# Designing a nanobody against a DUF2795 domain-containing protein from Micromonosporaceae

Target sequence: MDTVTRSELVDHIEFAFATGAVTKADLLAAAAASNARPQVVVAVQQLPDQTFATVRDLWRHLADMPIGG

Starting nanobody, numbered sequentially along the chain: QVQLQESGGGLVQAGGSLRLSCTTSGFISILHAISWFRQAPGEEREFVGAISLRYGIKDYADSVKGRFTISRDNAKNTFYLQMNSLKTEDTAVYYCAAFKRFYTDNPEEVDYWGQGTQVTVSS

The two are predicted to dock like this:
Amino acid sequence: MDTVTRSELVDHIEFAFATGAVTKADLLAAAAASNARPQVVVAVQQLPDQTFATVRDLWRHLADMPIGG
Amino acid sequence: QVQLQESGGGLVQAGGSLRLSCTTSGFISILHAISWFRQAPGEEREFVGAISLRYGIKDYADSVKGRFTISRDNAKNTFYLQMNSLKTEDTAVYYCAAFKRFYTDNPEEVDYWGQGTQVTVSS
């Protein structure tokens, strides 16, 4: 089983925050644009449907996601 | 393998400004973000702000947003915290912190700490 890590997630979606707060749809678009694995896309799909001001706002919704390497 | 050294702390009057520096050395290429935390007497360390190194994305705690600015001088491996419009509640030891993978506001997830520099804001 290929577990998604917080490190992998950040690698694919952090750039979306360069222009400010983002929606879940913006994060899905960023994952697609960076060619994220399907498992990363699924992890983003599980986020609540809200605006996120920074990457810091994601972590409270991903408590079970391991840190990674 | 990474060392952080803060400087620039001191005594300043409320309404004043101060600039802190954090000089980084060692294997800085492994770092994802540099951040600032602070600790007032009797309190836990509190996130102040961060800069991600790949994209230069800056993030600030609500209590300092609009007053504090993080910047980077790549030529010196030095990061700055410019603190304007200082208030007495900004009095704390300020720590430079580094993250290897991603930054959070949780001090327990910091990978490397500096030793801290005291900022005292008098009325």

All structures and binding outcomes here are computed predictions, not measurements.

## 1. Y55M

Could Y55M cost the binder some of its grip? Yes, the predicted grip loosens. In CDR2, Y55 rests against target E14 and F15, whereas methionine keeps only F15. Binder S52 also loses its hydrogen bond to E14, so reduced contact there may explain the result. Y55 stays.

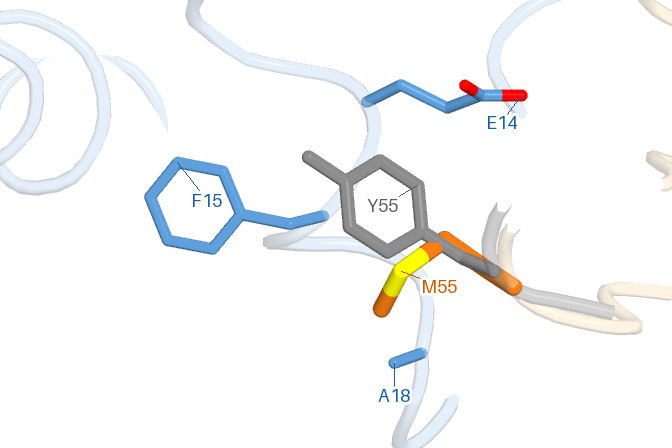
Y55M beside target E14, F15 and A18, with the old side chain gray, the new one orange and target residues blue. Here and below, any dashes link polar atoms that lie close in one sampled model; some don't hold up in repeat predictions, and the text doesn't count them.

## 2. R101Y

Would R101Y make a stronger or weaker binder? Stronger, by prediction. This CDR3 arginine touches target S7, G68 and G69 and hydrogen-bonds to the G68 backbone. Tyrosine keeps only G69, while binder D59 gains packing against target R56. An uncharged ring may suit this target loop better, despite touching less of it. R101Y is carried forward.

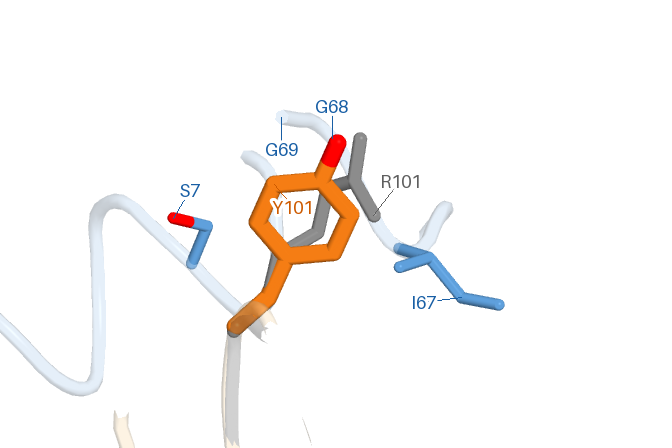
R101Y with target S7, I67, G68 and G69.

## 3. T104S

Is the T104S mutant an improvement over the best design so far? Yes, a predicted improvement. In CDR3, T104 leans on target W59, while serine only grazes W59 and R56. Binder Y101 now reaches target I67, and binder E109 forms a salt bridge with target R6, although binder S52 and Y55 let go of target E14. Removing a methyl group may let CDR3 settle better. T104S is kept.

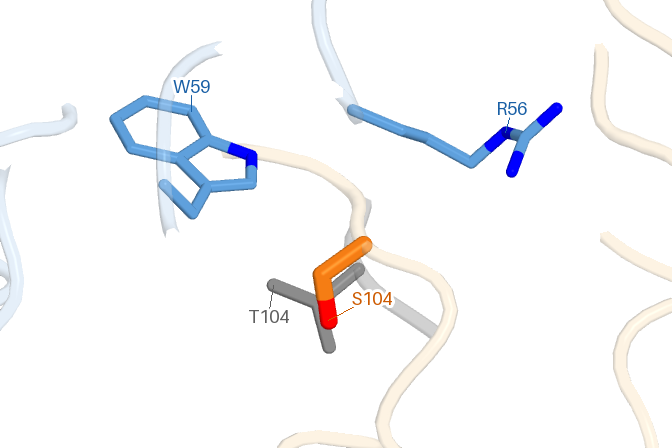
T104S near target R56 and W59.

## 4. I57R

What's the binding verdict on I57R? Unfavorable: much weaker predicted binding. In CDR2, I57 lies against target E14, F17 and A18. Arginine trades that packing for hydrogen bonds to the target backbone at F17 and A53. A long, charged side chain probably covers this largely nonpolar patch poorly, and I57 stays.

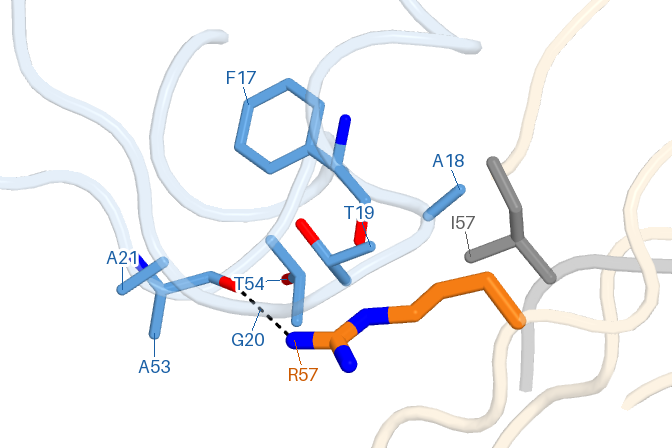
I57R with target F17, A18, A53 and T54.

## 5. I57T

Could I57T loosen the binder's hold? Yes, the modelled hold weakens. Threonine keeps isoleucine's contact with target F17 but gives up E14 and A18. New polar contacts elsewhere, including a salt bridge from binder R54 to target D11, do not compensate. The position seems to need more nonpolar bulk, and the change is dropped.

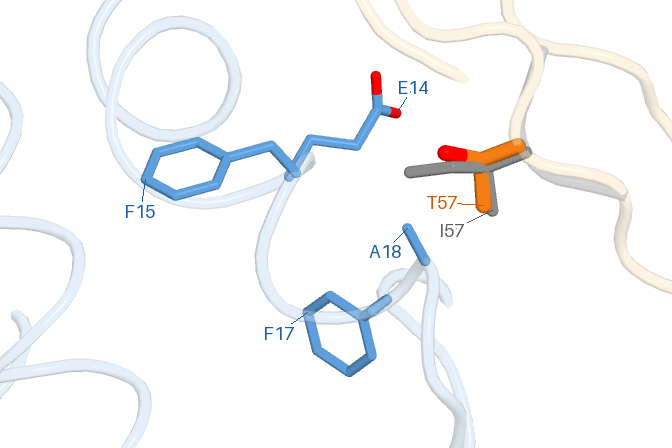
I57T beside target E14, F17 and A18.

## 6. Y101F

With Y101F, would you call the binder stronger or weaker? Neither; predicted binding is comparable. Both rings lie against target I67 and G69, which suggests that the tyrosine hydroxyl adds little at this CDR3 position. The best design so far keeps Y101.

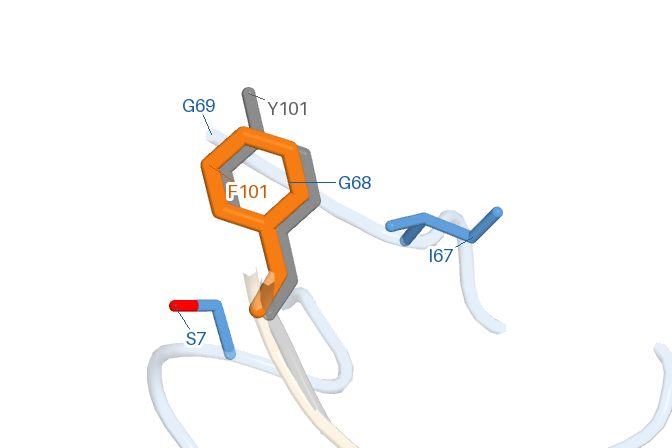
Y101F near target I67, G68 and G69.

## 7. S104N

Does S104N improve on the best design so far? No, it is a predicted step backward. Asparagine presses on target W59, which serine hardly reaches, and binder S52 and Y55 regain target E14. The earlier threonine made these same contacts and also trailed serine, so a very small side chain appears to fit best. S104 stays.

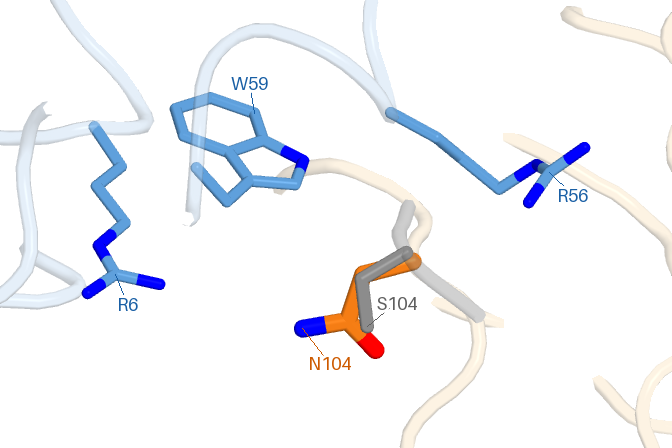
S104N with target R6, R56 and W59.

## 8. F102Y

What's the verdict on F102Y? Unfavorable: weaker computed binding. In CDR3, F102 sits among target R6, V10, W59 and I67. Tyrosine keeps them all and adds a hydrogen bond to R6, but binder I57 and D59 lose packing on target F17 and R56, respectively. The larger, more polar ring may fit only at a cost elsewhere. The change is not kept.

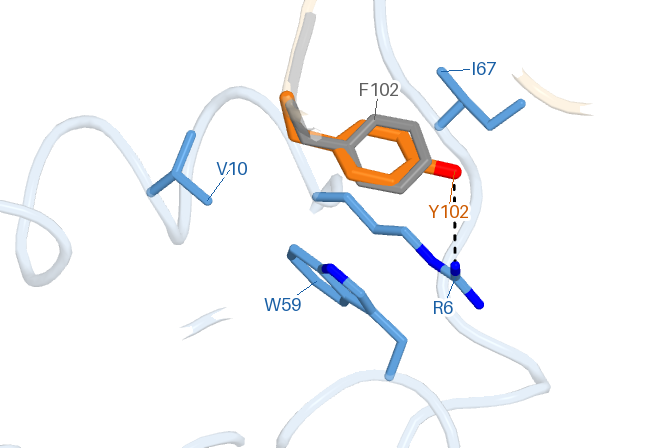
F102Y among target R6, V10, W59 and I67.

## 9. Y103D

Could Y103D cost the binder some grip? Yes, the predicted grip loosens sharply. In CDR3, Y103 rests on target V55 and R56, and its backbone hydrogen-bonds to target W59. Aspartate loses V55, while binder D59 and Y60 lose hydrogen bonds to target T54 and R56. A negative charge near R56 is apparently no substitute for the ring's bulk. Y103 stays.

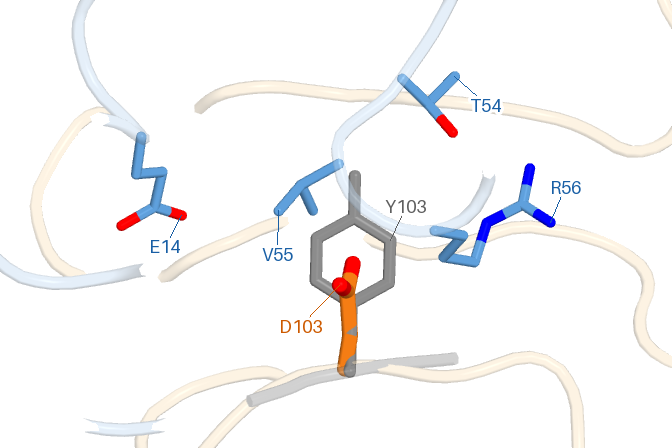
Y103D beside target T54, V55 and R56.

## 10. I57L

If I57L were made, would binding be stronger or weaker? Neither; it is expected to be much as before. Leucine covers target E14, F17 and A18 just as isoleucine does. Set beside arginine and threonine, this suggests that nonpolar bulk matters here more than where the side chain branches. I57 is retained.

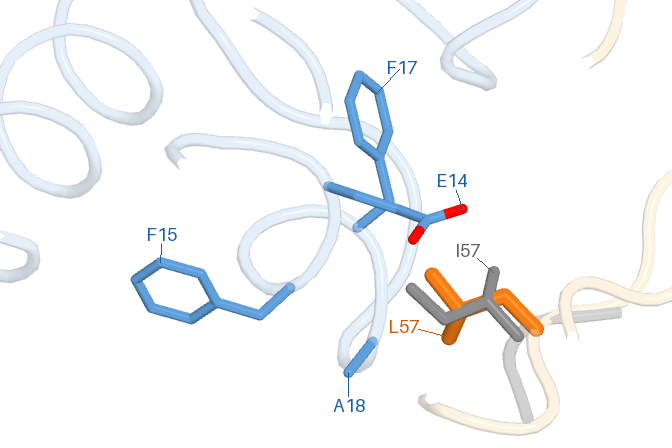
I57L with target E14, F17 and A18.

## 11. S52Y

Is the S52Y mutant better than the best design so far? No, it is a large predicted step backward. In CDR2, S52 only brushes target E14. Tyrosine lies against target E14 and V55 and hydrogen-bonds to the V55 backbone, but binder I57 loses E14 and binder Y103 loses V55. The ring probably crowds its neighbors out of their places. S52 stays.

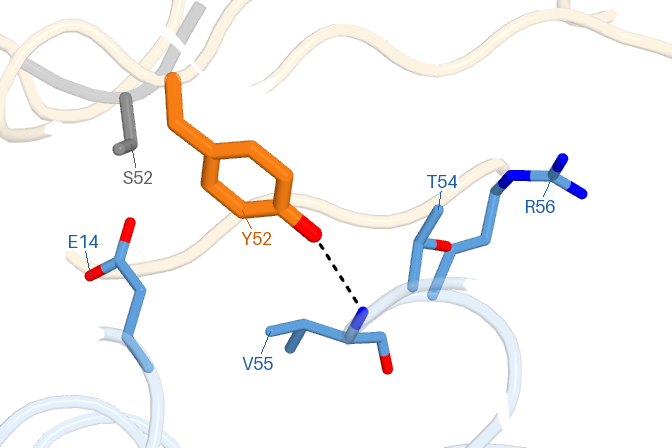
S52Y near target E14, T54, V55 and R56.

## 12. H32D

What's the binding verdict on H32D? Unfavorable: far weaker modelled binding. In CDR1, H32 touches target V10 and hydrogen-bonds to target E14. Aspartate loses both contacts and puts a negative charge close to that glutamate, making repulsion a likely cause. H32 stays.

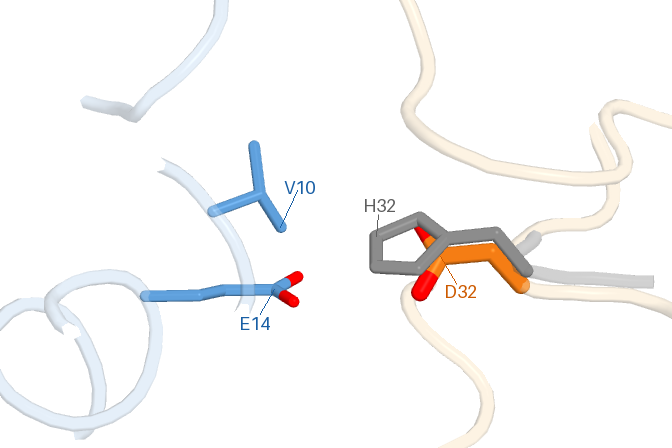
H32D beside target V10 and E14.

## 13. F102I

Could F102I weaken the binder's grip? No, the predicted grip tightens. Isoleucine keeps phenylalanine's contacts with target R6, V10 and W59, leaving target I67 to binder E109, which loses its salt bridge to R6. Binder S52 and Y55 regain target E14, while binder H32 loses its hydrogen bond there. A compact, branched side chain may fit this site more comfortably. F102I joins R101Y and T104S.

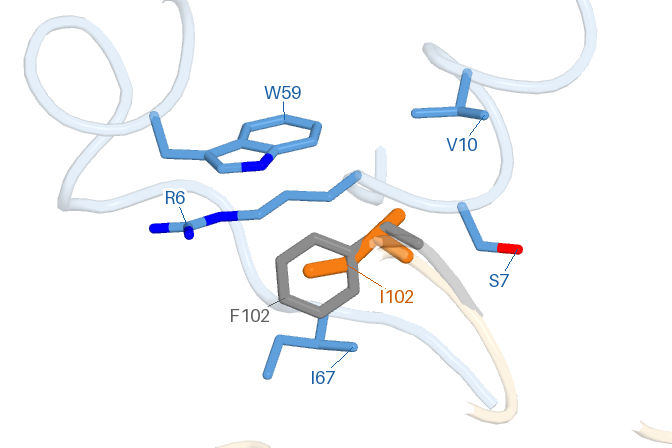
F102I among target R6, V10, W59 and I67.

## 14. Y101R

Would restoring arginine with Y101R give a stronger or weaker binder? Much weaker, by prediction. Arginine keeps tyrosine's contacts with target I67 and G69 and adds a hydrogen bond to the G68 backbone, so the contacts do not explain the loss. The result does agree with the earlier preference for a ring, perhaps because partly burying a charge is costly. Y101 stays.

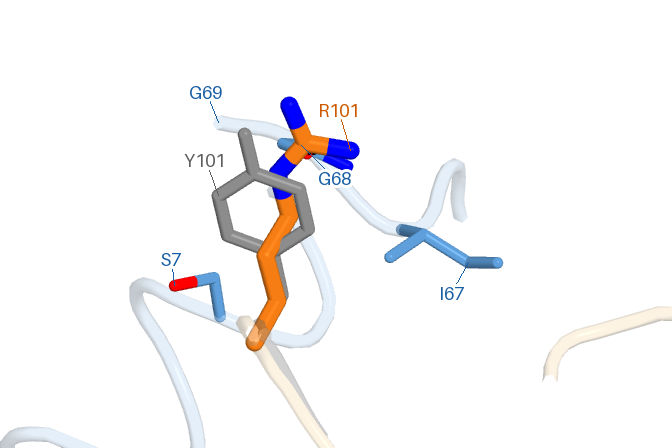
Y101R with target S7, I67, G68 and G69.

## 15. I102M

Is I102M an improvement over the best design so far? No, computed binding slips. Methionine touches target R6, V10 and W59, as isoleucine does, and also reaches I67. Phenylalanine had that reach too and also trailed isoleucine, so shape may matter more than extent. Fixing flexible methionine in place could add a further cost. I102 stays.

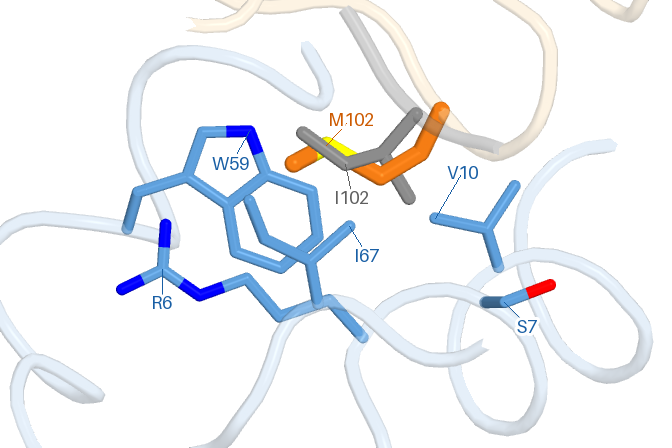
I102M near target R6, V10, W59 and I67.

## 16. Y55L

What's the verdict on Y55L? Indifferent: no real change in predicted binding. Like tyrosine, leucine lies against both target E14 and F15, which methionine did not manage in the starting design. An aromatic ring therefore seems optional at this CDR2 position. Y55 is retained.

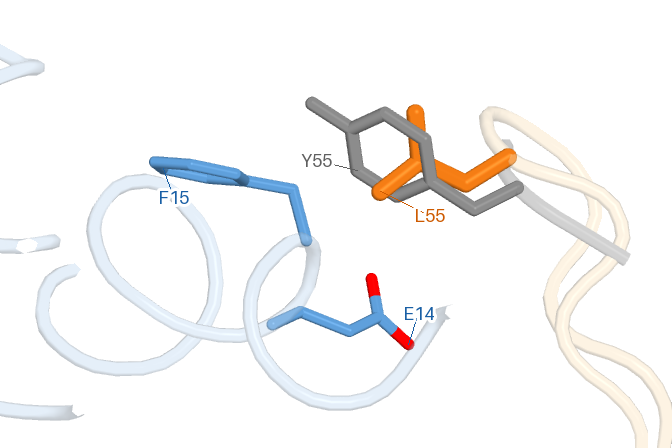
Y55L beside target E14 and F15.

## 17. E109L

Could E109L cost the binder some of its hold? No, the predicted hold stays as before. Glutamate and leucine both touch target I67 from this CDR3 position. The salt bridge to target R6 is already absent, which may explain why removing the charge matters little. E109 stays.

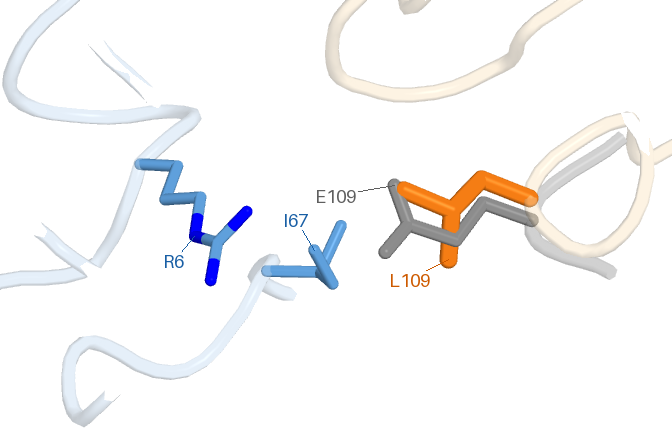
E109L with target R6 and I67.

## The final design

The best design overall carries R101Y, F102I and T104S, all in CDR3. It is predicted to bind far better than the starting nanobody, and its interface is modelled with confidence.

Final sequence: QVQLQESGGGLVQAGGSLRLSCTTSGFISILHAISWFRQAPGEEREFVGAISLRYGIKDYADSVKGRFTISRDNAKNTFYLQMNSLKTEDTAVYYCAAFKYIYSDNPEEVDYWGQGTQVTVSS

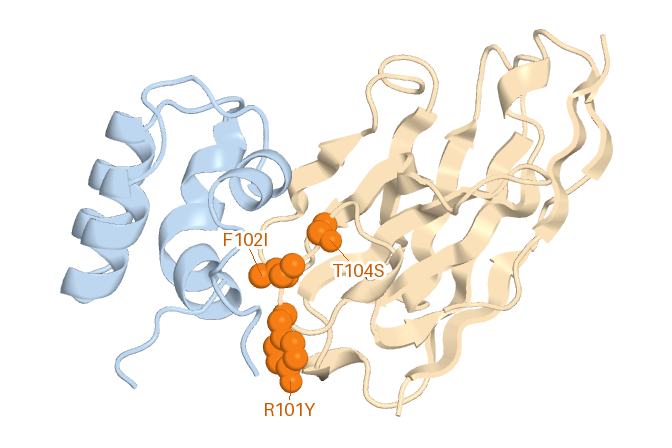
The final complex, with the target pale blue, the binder pale orange and side chains that differ from the start as orange spheres.

## What this target wants from a binder

In CDR3, the predictions favor an uncharged aromatic ring at 101, tyrosine or phenylalanine, against target I67 and G69. They favor compact isoleucine at 102 against target R6, V10 and W59, tyrosine over aspartate at 103 beside target R56, and a small serine at 104.

In CDR2, they favor isoleucine or leucine at 57 over target F17 and A18, tyrosine or leucine at 55 against target E14 and F15, and a small residue at 52. Binder F47, D59, Y60 and D105 also engage target R56, with both aspartates forming salt bridges, although no mutant tests their importance.

The largest predicted losses come from an acid at binder position 32 or 103, arginine at 57 or 101, and a bulky ring at 52. An added hydrogen bond accompanies several of these losses, so the predictions favor matching size and polarity to each site over simply adding contacts.